Design review of an antibody Fv against a Marinagarivorans glutaredoxin family protein

The binder covers a patch of strands, loops and helices on a glutaredoxin family protein from Marinagarivorans. This surface mixes exposed leucines and cysteines with acidic side chains and a lysine. Every structure and binding outcome here comes from computation, and none from measurement.

Target sequence: MIHQWRLYGTLGCHLCKQAQAIIENLRQSFDIQLELFDIACDAQTVAKFGERIPVLENKSNQQMLDWPFDLERLSDWLDPPQVPENKNNVEI

Starting Fv: VH: EVQLVESGGGLVQPGGSLRLSCAASGFSSSWPAITWVRQAPGKGLEWIGYIYLGTGLTYYASWAKSRSTISRDTSKNTVYLQMGSLRAEDMAVYYCARAGDWNVSDMDAWGQGTTVTVSS VL: AIRMTQSPSSFSASTGDRVTITCQASESDEYDLSWYQQKPGKAPKLLIYYANNLYSGVPSRFSGSGSGTDFTLTISSLQPEDFATYYCAQLSDDDDPELVFGGGTKVEIK

Predicted starting complex, target first:
């Protein structure tokens, strides 16, 4: 399974480098395709994320994860979500 | 494919100025950051500064801040380097290069360079 | 500001030799280091990014290693086209970031 993620950040962001290092460690065990997105390339993206970076996006479901996060928290993202299933399928 | 073409080099006198252009093309999605790097004859590579084409944000090497300006014209996909108060040590080949993310050390496309000669 | 000490500054080697070039940063910056090859009269070419990732189209005889402050470029079996000057580069992690190149290592024919 290939996980498609995007990490929002910019030049000179210490926390962005820490976030990237955590994800690169995960890539030793998981097939993660990571896109680095430099928010400084676009003014509207700076406005949206400039005080939030680093921000990680799971491109398959649009979930966002704001800093701080660590290896344990990202590992939870790699597990399939447990969907509480429901119930009743009635047959006649 | 990304293509970068520098122009505007030539002969200048000490105390004069230069204005170099970097025409950029072939971007697939986002506007890149463009870096200026120079190399004096027989010497190593020296970073000058950095501009984001999309926002115009700039960063400069500390030696370059007082006499250099990097600017852009987004309608032409062109970046400019202006430098004043030129000295003999500014004689160099000037390159522009693409860096596409915040781990800037990965400049994966370079122009051919334009030569600036400083003489009296 | 960060300083990059690259060694050796030059050396002579023969085709087939294993070549090792080192780069030492004055400050730790994790994995954010690149290696470039430059031949006379040509622009530099990216070889290695993020310390150990081989750039597309670069021969597998090139490899990068290291983290923190100490980084190494290795050419496992030197070829005639590898006689060139090699540079490392790293971004300083200051409020006003600067890209810094090492002084270069010239690999010459023995």
């Amino acid at each position: 399974m290939i996980h498609q993620w995007r990490l929002y950040g910019t030049l000179g962001c210490h926390l962005c480098k820490q976030a990237q290092a955590i994800i690169e460690n995960l890539r030793q065990s998981f097939d993660i395709q990571l896109e680095l997105f430099d928010i400084a390339c676009d003014a509207q993206t700076v406005a949206k994320f400039g005080e939030r970076i680093p921000v990680l996006e799971n491109k398959s479901n649009q979930q966002m994860l704001d800093w701080p996060f660590d290896l344990e928290r990202l590992s939870d993202w790699l597990d399939p979500p447990q969907v509480p299933e429901n119930k009743n399928n009635v047959e006649i | 494919e990304v293509q970068l073409v520098e122009s505007g080099g030539g002969l200048v006198q000490p105390g004069g100025s230069l204005r170099l252009s970097c025409a950029a093309s072939g971007f697939s999605s986002s506007w890149p950051a463009i870096t200026w790097v120079r190399q004096a004859p027989g010497k190593g590579l020296e970073w000058i500064g950095y501009i984001y084409l999309g926002t115009g944000l700039t960063y400069y090497a500390s030696w370059a801040k007082s006499r250099s300006t990097i600017s852009r014209d987004t309608s032409k996909n062109t970046v400019y380097l202006q430098m004043g108060s030129l000295r003999a040590e500014d004689m160099a080949v000037y390159y522009c290069a693409r860096a596409g993310d915040w781990n800037v050390s990965d400049m994966d496309a370079w122009g051919q360079g334009t030569t600036v000669t400083v003489s009296s | 500001a960060i300083r990059m000490t690259q060694s050796p500054s030059s050396f002579s080697a023969s085709t087939g030799d294993r070549v090792t070039i080192t780069c030492q940063a004055s400050e730790s910056d994790e994995y954010d280091l690149s290696w470039y090859q430059q031949k006379p009269g040509k622009a530099p070419k990216l070889l290695i990014y993020y310390a150990n990732n081989l750039y597309s189209g670069v021969p597998s005889r090139f490899s990068g290693s290291g983290s923190g402050t100490d980084f190494t470029l290795t050419i496992s079996s030197l070829q005639p086209e590898d006689f060139a000057t090699y540079y490392c580069a790293q971004l300083s992690d200051d409020d006003d970031p600067e890209l810094v190149f090492g002084g270069g290592t010239k690999v010459e024919i023995k």

Numbering runs sequentially along each chain. Each design is compared with the parent sequence, meaning the best one so far.

Put simply, light-chain L91F with light-chain P97I is predicted to make this binder stick far less tightly. Both original residues rest against target Leu11, and the variant cannot be placed reliably on the target. Bulkier side chains may crowd that leucine, though either mutation could be responsible.

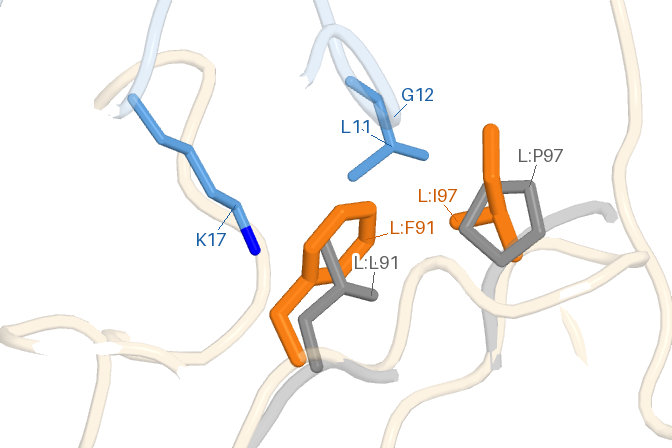
Light-chain L91F and P97I are overlaid on the parent pose near target Leu11, Gly12 and Lys17, with old side chains gray, new ones orange and target residues blue. Throughout, dashed lines are the polar contacts of just the one model drawn; the text counts only contacts that most of the models share.

Against the target, the variant with heavy-chain A99K and light-chain D95G performs better than the parent sequence in the prediction. Neither position had a steady contact before. Now Lys99 grazes target Leu11 and Gly95 grazes target Gly12, while heavy-chain Tyr52 gains contact with Leu11 and heavy-chain Val104 loses it. These small changes do not clearly explain the gain. Both mutations are carried forward.

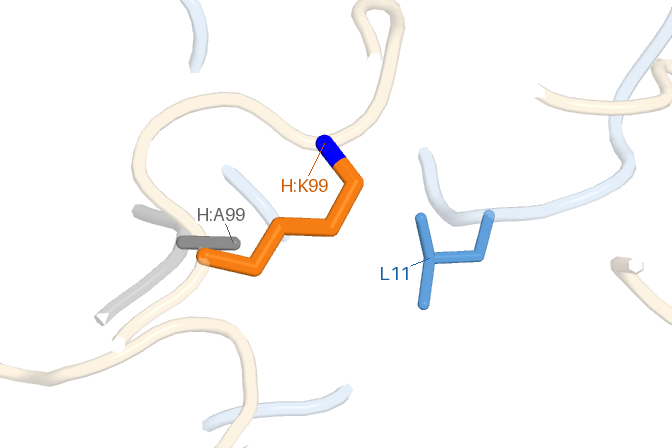
Heavy-chain A99K is shown beside target Leu11.

Following heavy-chain T55S and light-chain Y50S, predicted affinity decreases. Ser55 keeps the threonine's hydrogen bond to the backbone of target Ala40 and its contact with Asp42, and adds Ala43. Ser50 no longer reaches target Gln20, which the tyrosine ring covered. That loss is a plausible cause, but the mutations are not separated.

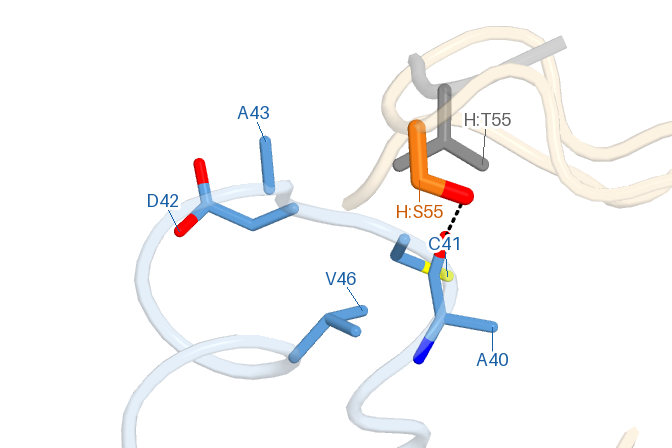
Heavy-chain T55S is shown with target Ala40, Asp42 and Ala43.

Computed affinity after heavy-chain Y52R and light-chain D93G is reduced. Tyr52 lay against target Leu11, Asp38, Ala40 and Cys41 and hydrogen-bonded to Asp38. Arg52 makes a salt bridge with Asp38 and a hydrogen bond to Thr10, but leaves Ala40 and Cys41. Gly93 gives up target His14 and Lys17, and the pose shifts. The new charge pair apparently cannot make up for the lost packing.

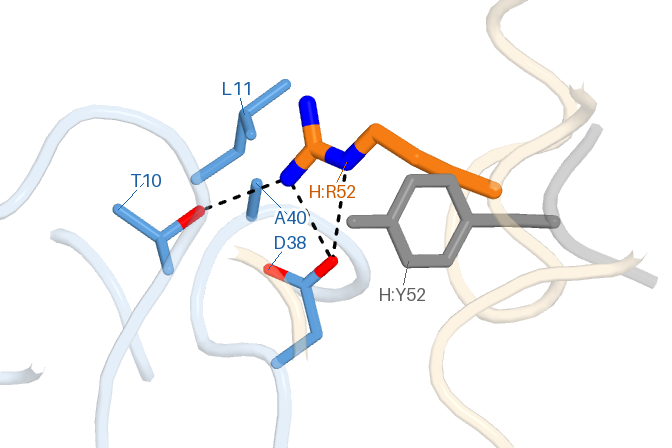
Heavy-chain Y52R is shown near target Thr10, Leu11, Asp38 and Ala40, with the parent overlaid on the new pose.

Consider heavy-chain W102Q, which is predicted to hurt binding severely. The tryptophan spreads across target Leu7, Gly9, Thr10, Cys16, Leu36, Phe37 and Asp38, and hydrogen-bonds to the Phe37 backbone. With glutamine, no dependable complex emerges. A smaller, polar side chain probably leaves this partly hydrophobic site unfilled.

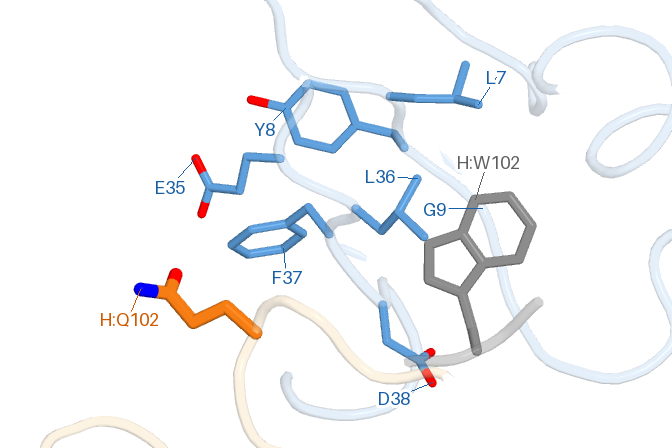
Heavy-chain W102Q is overlaid on the parent pose among target Leu7, Gly9, Leu36, Phe37 and Asp38.

For heavy-chain Y50G with light-chain D32G, the computed effect on binding is about neutral. The tyrosine's contact with target Leu11 and the aspartate's salt bridge with target Lys17 both disappear. Light-chain Asp93 picks up a salt bridge to Lys17, which suggests that nearby carboxylates can stand in for one another. The parent sequence stays.

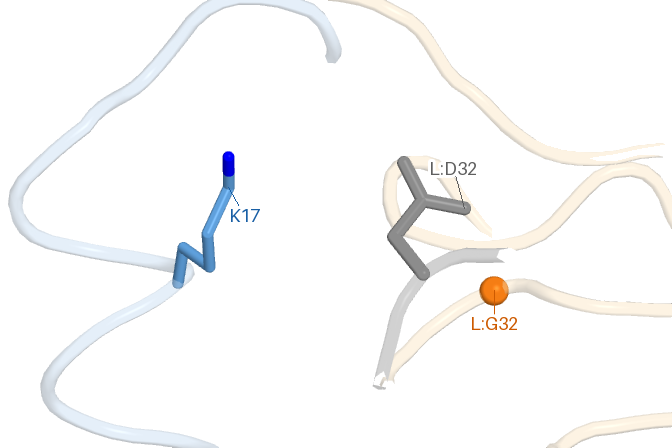
Light-chain D32G is shown beside target Lys17.

Heavy-chain A33P leaves the modelled binder sticking about as tightly as before. Alanine had no steady contact, and proline only brushes target Leu11 and Asp38, seemingly adding too little surface to matter. It is not kept.

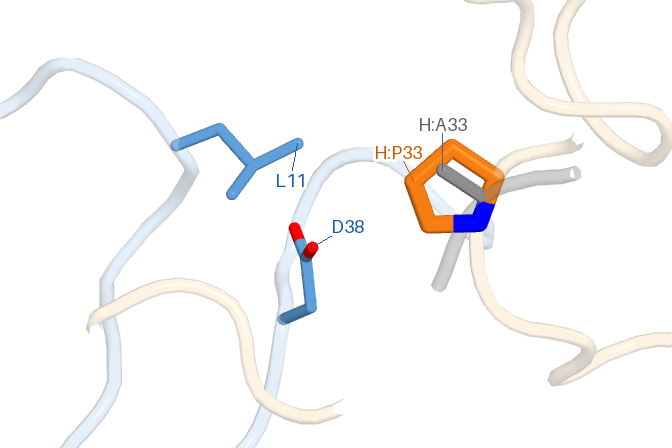
Heavy-chain A33P is shown with target Leu11 and Asp38.

The heavy-chain P32V variant performs worse than the parent sequence in predicted binding. Proline and valine both just graze target Cys41, so the local contacts offer no explanation. Some light-chain contacts with target Lys17 and Gln20 vanish, but they also vanish in neutral designs. Proline may help hold the loop's shape.

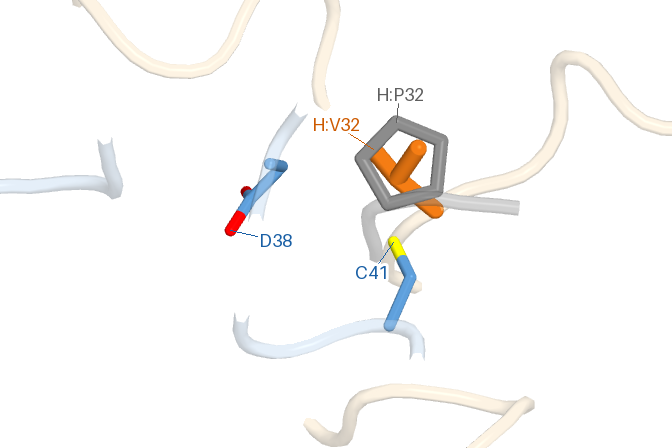
Heavy-chain P32V is shown near target Asp38 and Cys41.

With heavy-chain T55D and W102F, expected affinity falls sharply. The variant has no reliable binding position. Aspartate would put negative charge near target Asp42, where threonine sat, while phenylalanine is smaller than tryptophan and lacks the ring NH that can bond to the target backbone. Either could account for the drop.

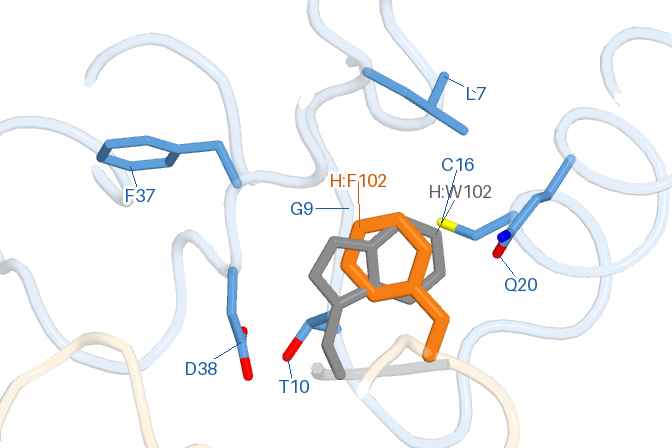
Heavy-chain W102F is shown with target Leu7, Gly9, Thr10, Cys16 and Phe37.

Predicted affinity after heavy-chain T55N is greatly reduced. Threonine bonded to the target Ala40 backbone and touched Asp42, whereas the asparagine variant finds no convincing pose. Since serine kept that bond, a short hydroxyl side chain may fit here better than an amide or carboxylate.

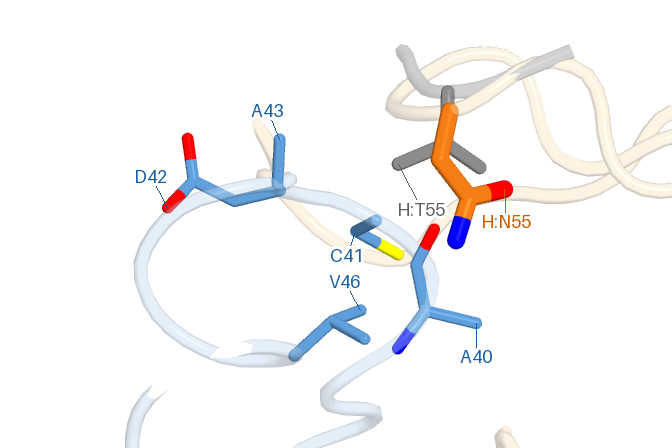
Heavy-chain T55N is overlaid on the parent pose near target Ala40, Cys41 and Asp42.

Take heavy-chain S28T with heavy-chain G54Y, a pair predicted to help binding greatly. Position 28 has no steady contact before or after. Gly54 only skimmed target Cys41, but Tyr54 lies against Ala43 and Val46 on a target helix. Heavy-chain Trp31 gains a backbone-to-backbone hydrogen bond with Cys41, and heavy-chain Tyr59 bonds to the target Leu11 backbone, while Thr55 lets go of Ala40 and Asp42. Covering the helix's nonpolar side chains is the likeliest benefit, although G54Y is not tested alone. Both mutations join the parent sequence.

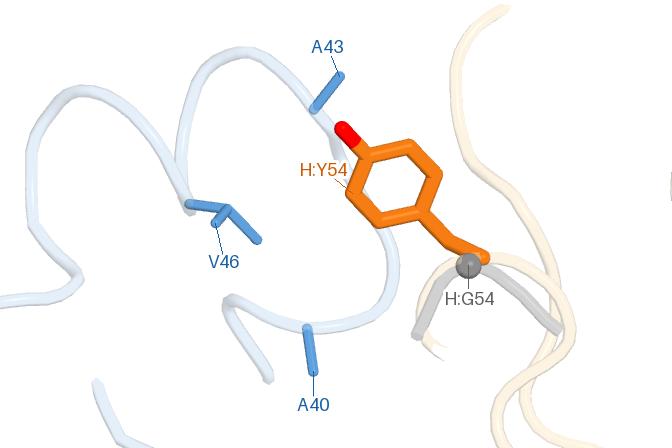
Heavy-chain G54Y is shown with target Ala40, Ala43 and Val46, with the parent overlaid on the new pose.

The computed verdict on heavy-chain D101M is favorable. Asp101 touched target Leu36 but sat close to the like charge of Glu35. Methionine nestles against both, probably removing repulsion while giving the leucine a nonpolar neighbor. This mutation is carried forward.

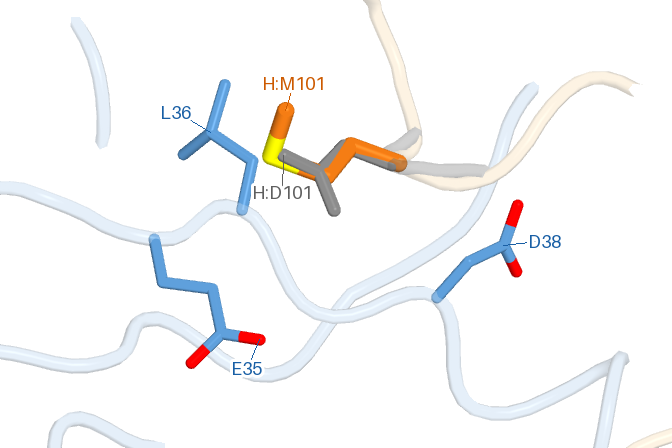
Heavy-chain D101M is shown beside target Glu35, Leu36 and Asp38.

Heavy-chain Y52R with light-chain D93E makes the binder stick far less tightly in the prediction. In the parent sequence, Tyr52 now hydrogen-bonds to target Thr10 as well as Asp38, and Asp93 bonds to the Gly12 backbone and, through its own backbone, to Lys17. The variant cannot be positioned with confidence. Arg52 again looks suspect, but both designs containing it also alter Asp93.

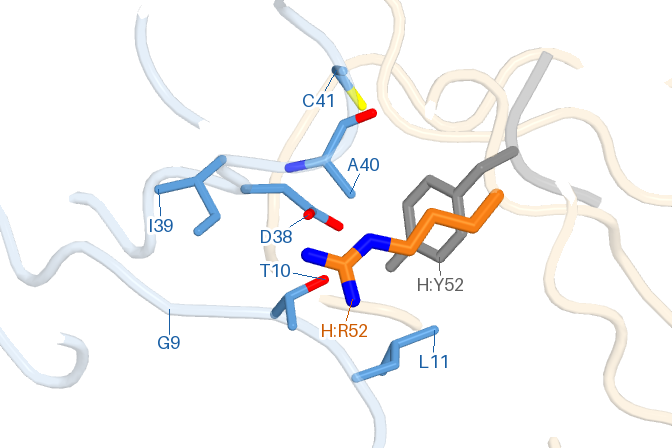
Heavy-chain Y52R is overlaid on the parent pose near target Thr10, Leu11, Asp38 and Cys41.

Against the target, the design with heavy-chain Y52F and N103R is predicted to perform worse than the parent sequence. Phe52 keeps the ring's contacts with target Asp38, Ala40 and Cys41, but loses Leu11 and the hydroxyl's bonds to Thr10 and Asp38. Arg103 retains the asparagine's hydrogen bond to target Gln20 but brings positive charge next to Lys17. The missing hydroxyl and the repulsion may both contribute.

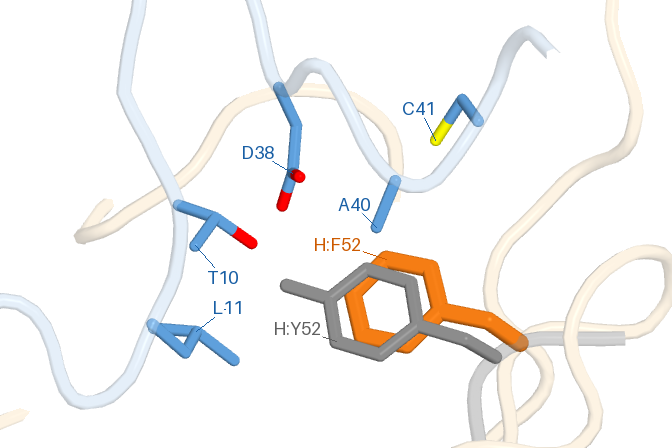
Heavy-chain Y52F is shown with target Thr10, Leu11, Asp38, Ala40 and Cys41.

Following heavy-chain W102Q and N103F, modelled affinity is roughly maintained. Gln102 moves to target Glu35 and Leu36, bonding to the Leu36 backbone. Phe103 gives up the asparagine's bond to Gln20 and takes over most of the tryptophan's site, touching target Leu7, Gly9, Thr10, Leu11, Leu36, Phe37 and Asp38. Heavy-chain Lys99 also gains a salt bridge with Asp38. Given the earlier result for W102Q alone, the site seems to need an aromatic ring, which the neighboring position can supply. The parent sequence is retained.

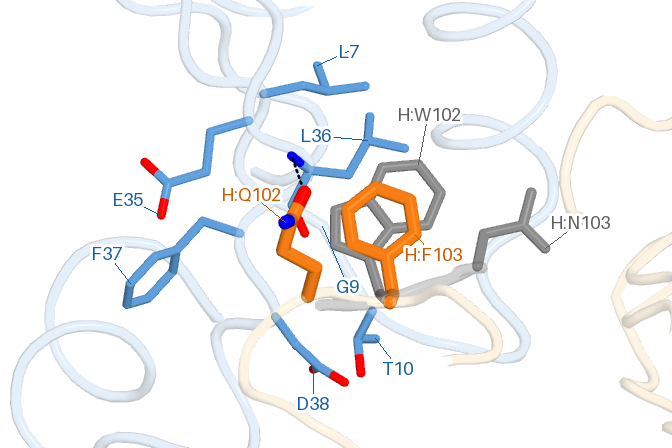
Heavy-chain W102Q and N103F are shown among target Leu7, Gly9, Thr10, Leu36 and Phe37.

Computed affinity after heavy-chain Y59R is much reduced. Tyr59 lay against target Leu11 and hydrogen-bonded to its backbone, and the arginine variant yields no trustworthy pose. A flexible, charged side chain is probably a poor cover for this leucine.

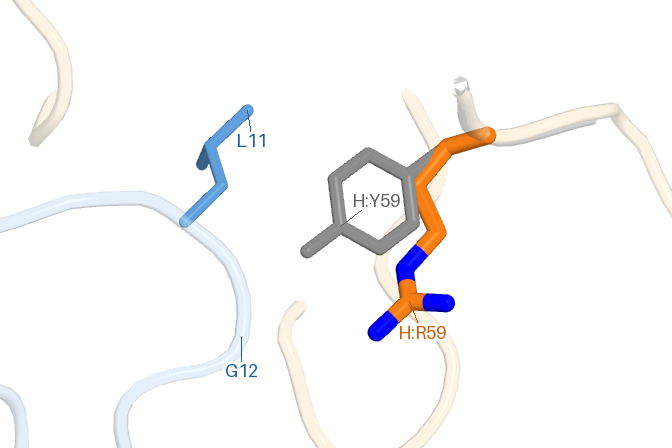
Heavy-chain Y59R is overlaid on the parent pose near target Leu11 and Gly12.

The best design overall carries heavy-chain S28T, G54Y, A99K and D101M with light-chain D95G. Its predicted binding is far better than that of the start, and its interface is modelled with confidence.

Final Fv: VH: EVQLVESGGGLVQPGGSLRLSCAASGFTSSWPAITWVRQAPGKGLEWIGYIYLYTGLTYYASWAKSRSTISRDTSKNTVYLQMGSLRAEDMAVYYCARKGMWNVSDMDAWGQGTTVTVSS VL: AIRMTQSPSSFSASTGDRVTITCQASESDEYDLSWYQQKPGKAPKLLIYYANNLYSGVPSRFSGSGSGTDFTLTISSLQPEDFATYYCAQLSDDGDPELVFGGGTKVEIK

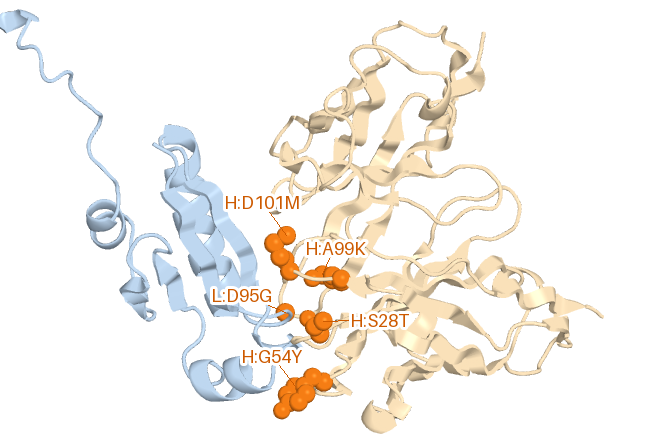
The final complex shows the target in pale blue, the binder in pale orange and side chains that differ from the start as orange spheres.

The predictions favor an aromatic ring over target Leu7, Gly9, Thr10, Leu36 and Phe37, supplied by heavy-chain Trp102 or by Phe103 in the rearranged loop. They favor heavy-chain tyrosines at 52 for Thr10 and Asp38, at 54 for Ala43 and Val46, and at 59 for Leu11, along with an uncharged, nonpolar side chain at 101 beside Glu35 and Leu36. Heavy-chain Pro32 is worth keeping, as are light-chain Leu91 and Pro97 around Leu11 and an acidic partner for Lys17.

The predictions argue against emptying the aromatic site, putting acid beside target Glu35, or placing arginine at heavy-chain 59. Asparagine at heavy-chain 55 is also disfavored, at least before Tyr54 arrives. On weaker evidence from paired mutations, they discourage arginine at heavy-chain 52, added bulk at light-chain 91 and 97, and positive charge beside target Lys17.